# Antibody Fv variants against a Saccharomycetales single-stranded DNA-binding protein

The target was a single-stranded DNA-binding protein from Saccharomycetales.

Target sequence: MLRLQARTFSSTARAQLAKINLIGTIGSDVTKATTSTGKEYVRYSLAVDSRSKNNDSTSWFNIACFNENQANFMSERLGKGARVYVEADVSNSLVEREDGSKYISWVLFQNNLEVVRFPKREEPAESE

Starting Fv, numbered sequentially along each chain: VH: QITLKESGPTLVKPTQTLTLTCTVSGFSLTDNSVHWIRQPPGKALEWLGVIFKTGLVQYNAAFMSRLTITKDNSKNQVVLTMNNMDPVDTATYYCARNDEITKSFVYWGQGTLVTVSS VL: DIQMTQSPSSLSASVGDRVTITCKASQDISYLLAWYQQKPGKAPKLLIYDASKRFTGVPDRFSGSGYGTDFTFTISSLQPEDIATYFCQQALDIFATFGQGTKLEIK

Here is the predicted structure of the unmutated complex.
């Protein structure tokens, strides 16, 4: 899918799909990070409360956003307590611990963001 | 130039369904959200709902049982449908675009007055 | 649901007067408050956002202040063209809520 950035969009009758849509609360700072090639992006965690039959729980999702405009907006305007709608591509990898045991690490790659509630921010400190 | 324009009936009878169309120009509905806001004569503005660029909708709880917002991205149209109209629903209906920087409604349609009476 | 209570409901002042309008939120909205001007038969115009920032093209005589629950809008020197209704809006939630407005008349 993402390889179609030539001059035209390609037809992908056999495209594979792993996507997720979430409404939740940002539970962490929106943290700047850098790829191994030097590109900046933001990372954050999103808490999603779910109500299933006889169970209420919170799911935590790790989200990365490589879209420069969205990343700049989020780092400036969002943070803990913001309520957002997010569309993302889903990916995972098998990660090995120090003792040789393994676990599956899930990363979501943000495609779209909508703000449902902005975070409450303190006024800037009077003196810098 | 960014514009929004409301169109539809100006007179509706009680119990009838209101359908209003917001036609937008100068921006894409695939990149921007559109809100519906109404103002009863001489009263405060009331936010009705939003359709996001993604197609997700959020409604004011007071209206959600009879309110539907849809859109057609290719026609640049956002449609408000409100069932079971009552004389208290008499208001000027606006569509508006919220701005991400100001978090406020910078762009408004001219509004259309809808009167609900027998 | 965040209620916005605005006062006064109307006021009358002379050209050159300083005018002050207040808005109170039912809960803490930090600085996330906007002020609008609405003339009869027209859509609202944004004047102030983030409690104190003037929107592009808005004259210097319009200002705002406040944080948390209590907010103030000021016209420093009233002009004849400022006849309008002014109202606040909380911008914390996408579910915008508005004050009832203050009708400003000039003597």
């Amino acid at each position: 899918m993402l390889r179609l950035q030539a001059r035209t969009f390609s037809s992908t009758a056999r495209a594979q799909l792993a996507k997720i849509n979430l409404i939740g609360t940002i539970g962490s700072d929106v943290t700047k990070a850098t790829t191994s090639t030097g590109k900046e992006y933001v990372r954050y965690s999103l808490a999603v409360d779910s109500r299933s039959k006889n169970n209420d729980s919170t799911s935590w999702f790790n989200i990365a956003c490589f879209n420069e405009n969205q990343a700049n907006f989020m780092s400036e305007r969002l943070g803990k307590g913001a309520r957002v709608y997010v569309e993302a591509d889903v990916s995972n990898s098998l990660v090995e611990r120090e003792d040789g045991s393994k676990y599956i690490s899930w990363v979501l790659f943000q495609n779209n963001l909508e703000v449902v509630r902005f975070p409450k921010r303190e006024e800037p400190a009077e003196s810098e | 130039q960014i514009t929004l324009k409301e169109s539809g009936p100006t007179l509706v009878k009680p119990t009838q369904t209101l359908t209003l169309t917001c036609t937008v120009s100068g921006f894409s509905l695939t990149d921007n959200s559109v809100h519906w806001i109404r103002q009863p004569p001489g009263k405060a503005l009331e936010w009705l709902g939003v359709i996001f660029k993604t197609g997700l909708v959020q409604y004011n709880a007071a209206f959600m049982s009879r309110l539907t917002i849809t859109k057609d991205n290719s026609k640049n149209q956002v449609v408000l449908t409100m069932n079971n109209m009552d004389p208290v629903d008499t208001a000027t209906y606006y569509c508006a675009r919220n701005d991400e920087i100001t978090k406020s409604f910078v762009y408004w349609g001219q509004g259309t007055l809808v009167t609900v009476s027998s | 649901d965040i209620q916005m209570t605005q006062s006064p409901s109307s006021l009358s002042a002379s050209v050159g007067d300083r005018v002050t309008i207040t808005c109170k939120a039912s809960q803490d909205i930090s600085y996330l408050l906007a002020w609008y001007q609405q003339k009869p038969g027209k859509a609202p115009k944004l004047l102030i956002y983030d409690a104190s920032k003037r929107f592009t093209g808005v004259p210097d005589r319009f200002s705002g202040s406040g944080y948390g629950t209590d907010f103030t809008f000021t016209i420093s020197s009233l002009q004849p063209e400022d006849i309008a209704t002014y109202f606040c809006q909380q911008a914390l939630d996408i579910f915008a809520t508005f004050g009832q407005g203050t009708k400003l008349e000039i003597k």

All structures and outcomes described here were predicted by computation, and none was measured experimentally.

## Round 1

The starting Fv, as the first parent, received heavy-chain Phe52→Arg and light-chain Asp28→Glu. Phe52 had rested against target Glu114, and Asp28 had formed a backbone hydrogen bond to target Lys120.

The result was a large predicted loss, and the parent was kept. The variant could not be placed reliably on the target, so contacts offered no explanation.

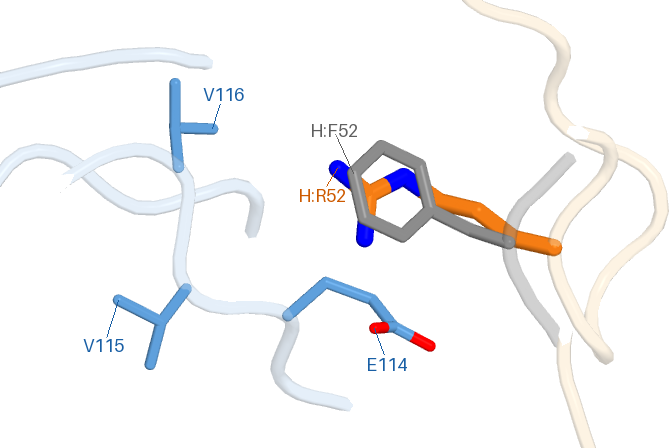
Heavy-chain Phe52→Arg beside target Glu114, Val115 and Val116, with the old side chain gray, the new one orange and target residues blue. The close-ups each come from a single predicted structure, whose polar contacts are dashed; a bond that most other predictions lack is treated as absent in the text.

## Round 2

Heavy-chain Phe52→Glu was paired with light-chain Leu32→Val. Phe52 had contacted target Glu114, while Leu32 had only grazed target Phe118 and Pro119.

This variant ranked far worse than the parent, and its binding mode was uncertain. A carboxylate near target Glu114 may have been repulsive, although the two mutations were not separated.

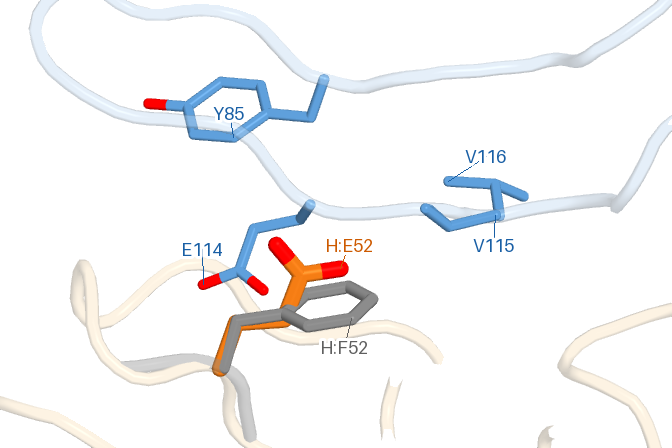
Heavy-chain Phe52→Glu, superimposed on the parent's pose, with target Tyr85, Glu114, Val115 and Val116.

## Round 3

Heavy-chain Phe52→Pro and light-chain Ser30→His replaced residues that had touched target Glu114 and Lys120, respectively.

The variant was a much poorer predicted binder, with no dependable model of its interface. Three chemically different replacements of Phe52 had now accompanied large losses, suggesting a need for its ring, though each came with a second mutation.

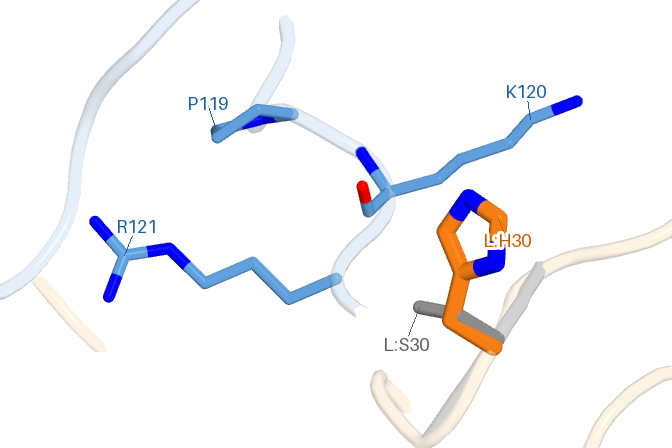
Light-chain Ser30→His, overlaid on the parent's pose, near target Pro119, Lys120 and Arg121.

## Round 4

Light-chain Ser30→Pro and Tyr31→Ile changed adjacent CDR-L1 residues that had lain against target Lys120 and Arg121, respectively.

Together they were predicted to destabilize the complex severely, and the new contacts could not be assigned. Proline may have distorted the loop, and isoleucine lacks the aromatic face that suits an arginine neighbor.

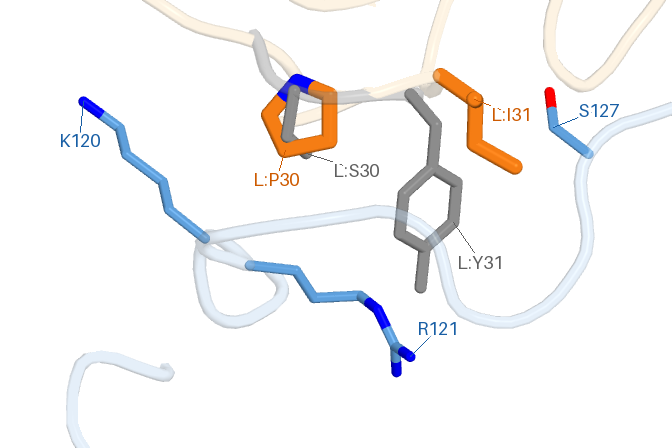
Light-chain Ser30→Pro and Tyr31→Ile with target Lys120, Arg121 and Ser127.

## Round 5

This round combined heavy-chain Thr54→Met and Lys103→Tyr with light-chain Ile94→Trp. Thr54 had contacted target Tyr85, Glu87 and Asn112. Lys103 had touched target Phe118, close to the like charge of Arg77. Ile94 had lain against target Val116, their backbones hydrogen-bonded.

The ranking was essentially unchanged, and the parent stayed. In a shifted pose, Met54 contacted target Tyr85 and Asn112 through Glu114, Tyr103 met target Phe73, Val115 and Phe118, and Trp94 kept the interactions with target Val116. The added contacts brought no net benefit, possibly because opposing effects cancelled.

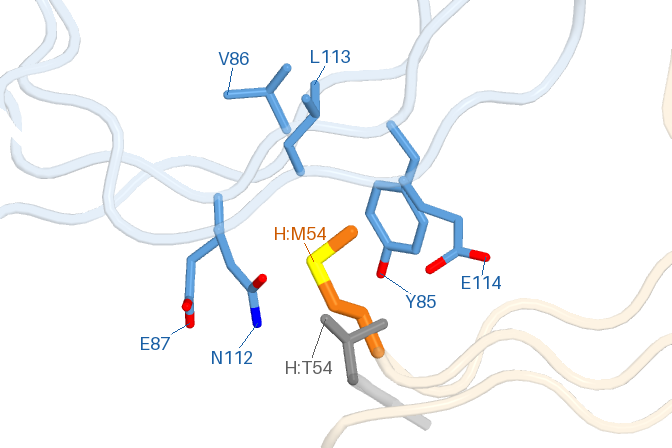
Heavy-chain Thr54→Met among target Tyr85, Glu87, Asn112, Leu113 and Glu114.

## Round 6

Heavy-chain Ile101→Leu accompanied light-chain Leu92→Arg. Ile101 had made marginal contact with target Arg77. Leu92 had touched target Arg117 and Lys120 and shared a backbone hydrogen bond with Phe118.

There was no clear predicted gain or loss, so neither mutation was kept. The pose moved, and Leu101 reached target Phe73 and bonded through its backbone to Arg77. Arg92 added interactions with target Phe118 but brought a positive charge near Arg117, which may have offset them.

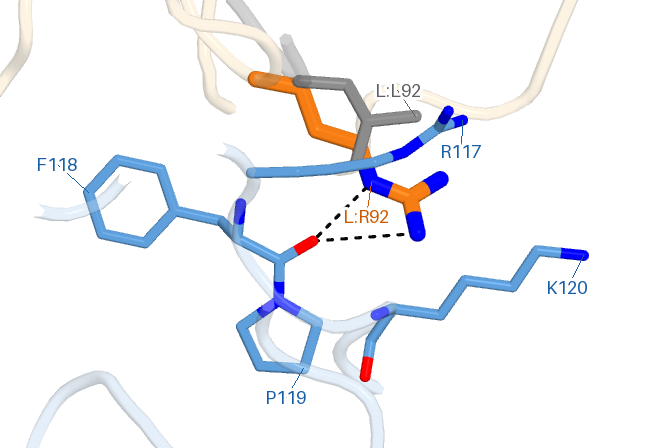
Light-chain Leu92→Arg alongside target Arg117 through Lys120.

## Round 7

The mutations were light-chain Ser30→Trp and Asp50→Trp. Ser30 had touched target Lys120, and Asp50 had formed a salt bridge with target Arg77.

Predicted binding fell sharply, and no trustworthy pose emerged. Tryptophan cannot form that salt bridge, and two bulky rings may also have crowded the site.

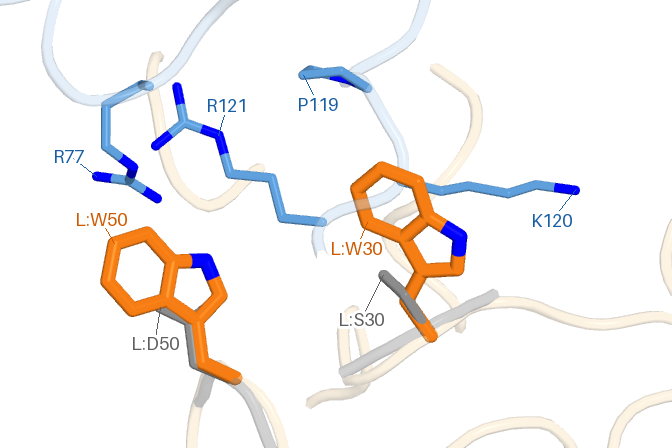
Light-chain Ser30→Trp and Asp50→Trp, placed on the parent's pose, with target Arg77, Pro119, Lys120 and Arg121.

## Round 8

Light-chain Asp28→Arg and Asp93→Thr were made together. The backbone of Asp28 had bonded to target Lys120, and Asp93 had rested against target Arg117.

The variant ranked worse, and its placement remained uncertain. Removing two acids and adding a base plausibly weakened the charge match with this positive stretch of the target.

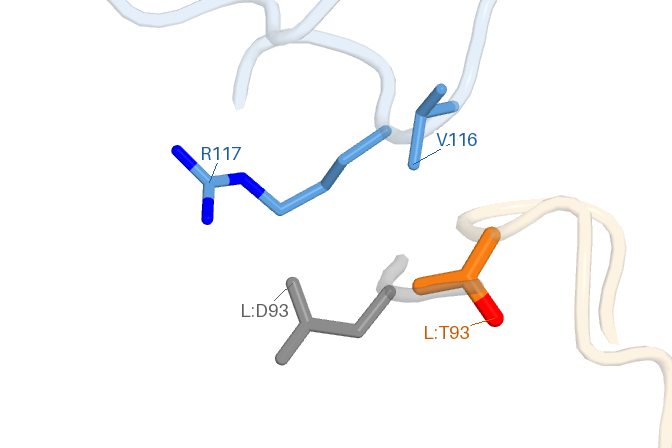
Light-chain Asp93→Thr near target Val116 and Arg117.

## Round 9

Heavy-chain Glu100→Lys was combined with light-chain Leu32→Tyr. Glu100 had touched target Phe73 and bonded through its backbone to Arg77. Leu32 had only brushed target Phe118 and Pro119.

The pair gave a large predicted gain, and this variant became the parent. Tyr32 lay against target Phe118 and Pro119 and hydrogen-bonded to the Pro119 backbone, whereas Lys100 scarcely reached the target. Light-chain Ser30 gained a bond to the backbone of target Arg121, while it and light-chain Asp28 lost their interactions with target Lys120. Tyrosine's longer reach and hydroxyl offered the likeliest explanation, but neither mutation was tested alone.

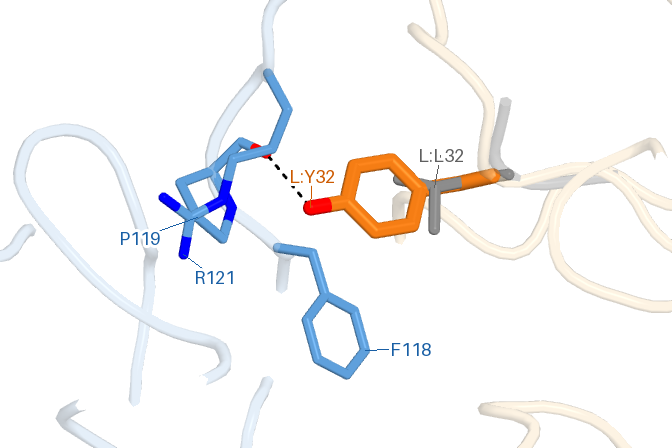
Light-chain Leu32→Tyr with target Phe118, Pro119 and Arg121.

## Round 10

The next mutations were heavy-chain Lys103→Ile and light-chain Ile94→Val. Lys103 had contacted target Phe118 near Arg77, and Ile94 had touched target Val116 and bonded to its backbone.

The modelled interface improved, and both were carried forward. Ile103 and Val94 preserved the interactions with target Phe118 and Val116. Elsewhere, heavy-chain Ile101 met target Phe73, light-chain Ser30 settled against target Arg121, and light-chain Asp28 regained its bond to target Lys120. Relief of repulsion from target Arg77 probably contributed.

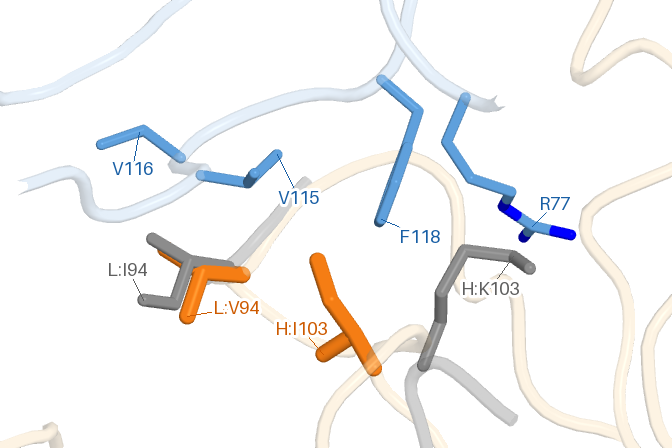
Light-chain Ile94→Val and heavy-chain Lys103→Ile with target Arg77, Val115, Val116 and Phe118.

## Round 11

Heavy-chain Leu56→Ile was paired with light-chain Val94→Tyr. Leu56 had contacted target Ile23 and Tyr85, and Val94 had engaged target Val116.

This was a poorer predicted binder than the parent. Tyr94 kept the contact and backbone bond with target Val116, but Ile56 did not reach target Ile23, and light-chain Ser30 no longer rested against target Arg121. The lost packing may have mattered. Bulk at light-chain position 94 was a less certain cause, since the tryptophan variant in round 5 had held its rank.

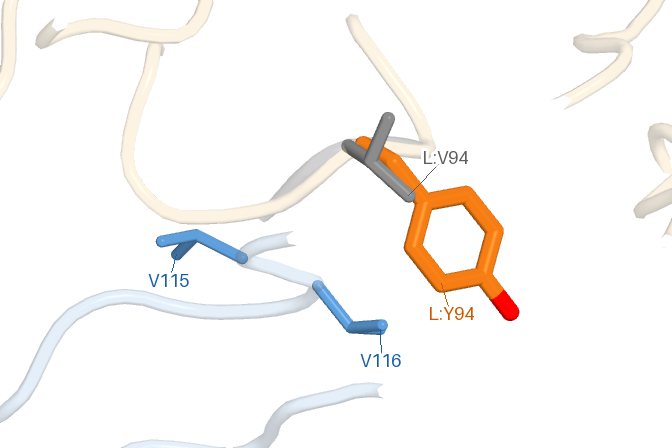
Light-chain Val94→Tyr beside target Val115 and Val116.

## Round 12

Three heavy-chain mutations came together: Ser33→Gly, Asp99→Leu and Ile101→Gly. Ser33 had grazed target Glu114, Asp99 had lacked any persistent target contact, and Ile101 had touched target Phe73.

The set was predicted to stabilize the complex and was adopted. Gly101 formed a backbone hydrogen bond to target Arg77, while Gly33 and Leu99 made no lasting contact. Because the same bond had appeared without a gain in round 6, contacts explained the result poorly. A change in loop shape or flexibility was one possibility.

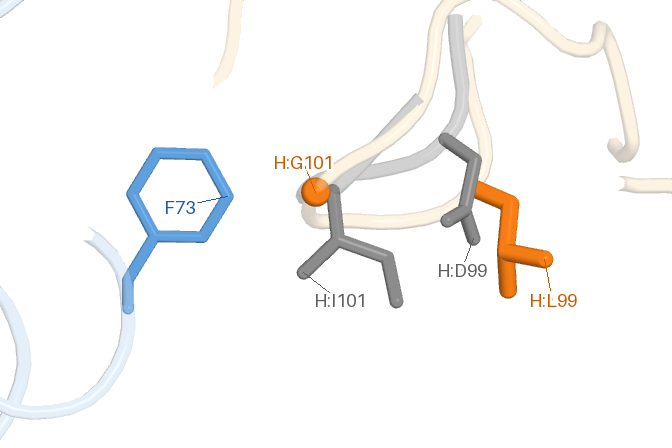
Heavy-chain Ile101→Gly and Asp99→Leu with target Phe73.

## Round 13

Heavy-chain Lys53→Tyr accompanied light-chain Gln27→Tyr. Lys53 had formed a salt bridge with target Glu114 and hydrogen bonds to Asn112 and the Leu113 backbone. Gln27 had made no consistent contact.

The variant ranked worse and was set aside. Tyr53 hydrogen-bonded to the same three target residues, and Tyr27 reached target Lys120, but heavy-chain Thr54 lost contact with target Glu87. Neutral hydrogen bonds apparently did not make up for the missing charge pair.

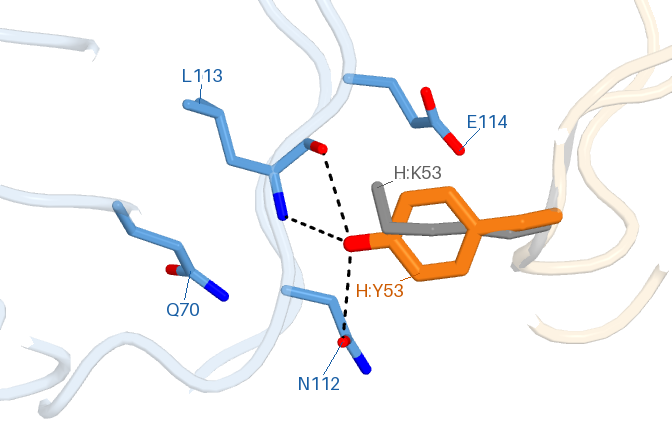
Heavy-chain Lys53→Tyr with target Gln70, Asn112, Leu113 and Glu114.

## Round 14

Heavy-chain Thr54→Tyr was tested with light-chain Ala91→Gln. In this parent, Thr54 had sat among target Tyr85, Glu87, Asn112 and Glu114, bonding to Glu114 through both backbone and side chain. Ala91 had only skimmed target Phe118.

The modelled interface deteriorated. Tyr54 engaged only target Asn112, and heavy-chain Lys53 lost its salt bridge and hydrogen bonds, while Gln91 remained peripheral. The large ring probably disturbed the polar network around target Glu114.

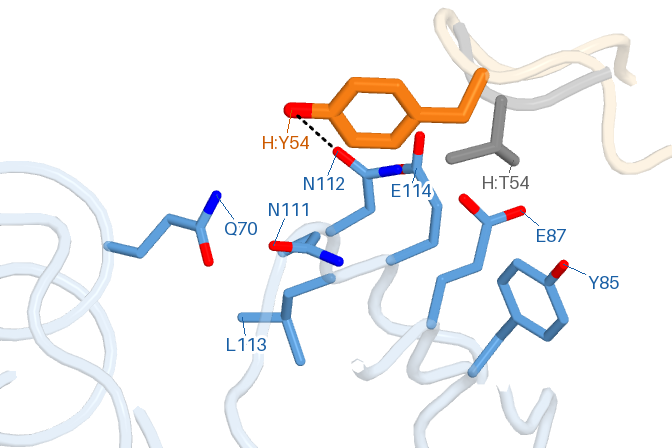
Heavy-chain Thr54→Tyr with target Tyr85, Glu87, Asn112 and Glu114.

## Round 15

Heavy-chain Thr54→Phe was combined with light-chain Leu92→Glu. Thr54 had bonded to target Glu114 and touched Tyr85, Glu87 and Asn112. Leu92 had contacted target Arg117 and Phe118 and bonded to the Phe118 backbone.

A predicted loss followed, leaving the parent in place. Phe54 kept the same neighbors without the bonds to target Glu114, and heavy-chain Lys53 lost its bonds to target Asn112 and Leu113. Glu92 retained the backbone bond but traded leucine's packing for a salt bridge with target Lys120. Either mutation could have been responsible.

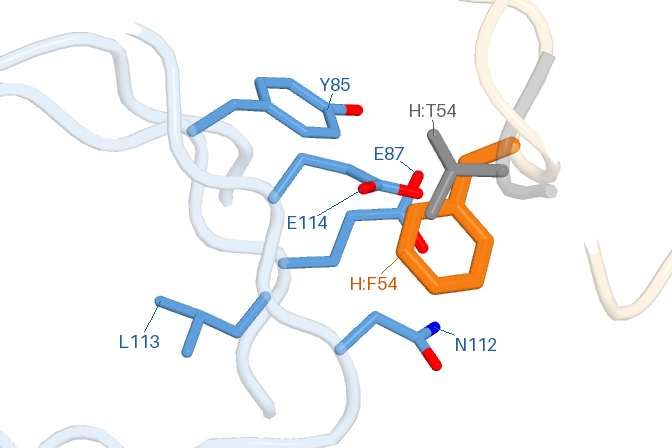
Heavy-chain Thr54→Phe among target Tyr85, Glu87, Asn112, Leu113 and Glu114.

## Best design and predicted preferences

The round 12 variant was the best overall and ranked far better than the start. It carried heavy-chain Ser33→Gly, Asp99→Leu, Glu100→Lys, Ile101→Gly and Lys103→Ile, with light-chain Leu32→Tyr and Ile94→Val.

Final Fv: VH: QITLKESGPTLVKPTQTLTLTCTVSGFSLTDNGVHWIRQPPGKALEWLGVIFKTGLVQYNAAFMSRLTITKDNSKNQVVLTMNNMDPVDTATYYCARNLKGTISFVYWGQGTLVTVSS VL: DIQMTQSPSSLSASVGDRVTITCKASQDISYYLAWYQQKPGKAPKLLIYDASKRFTGVPDRFSGSGYGTDFTFTISSLQPEDIATYFCQQALDVFATFGQGTKLEIK

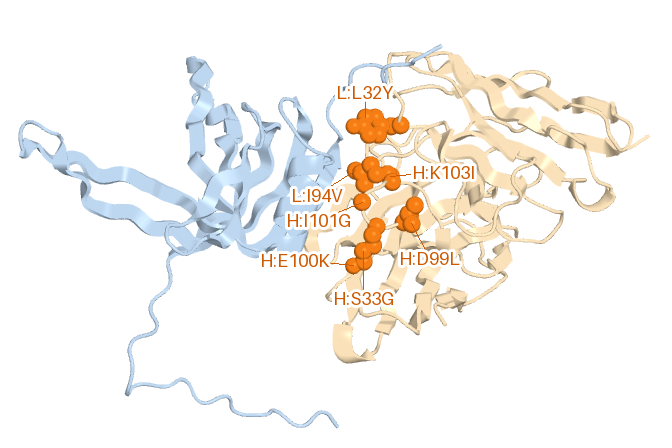
The final complex, with the target pale blue, the binder pale orange and side chains that differ from the start as orange spheres.

The predictions favored a binder that followed target Asn112 through Pro124 while also engaging Tyr85 and Arg77. Because mutations came in groups, preferences at single positions remained inferences. In the heavy chain, the favored residues around target Glu114 were aromatic Phe52, positive Lys53 and small, hydrogen-bonding Thr54. Nonpolar Leu56 and Ile103 suited target Tyr85 and Phe118, respectively, and heavy-chain position 101 needed no side chain.

In the light chain, Tyr31, Tyr32 and framework Tyr67 supplied aromatic surfaces along target Phe118 through Pro124, and aliphatic Leu92 and Val94 paired with the target backbone. The predictions also favored keeping light-chain Ser30 small and retaining acidic Asp28, Asp50 and Asp93 near the target's basic residues. Changes to avoid were replacing heavy-chain Phe52, placing an aromatic ring at heavy-chain position 54, putting proline or a bulky residue at light-chain position 30, and giving up the salt bridges to target Glu114 and Arg77.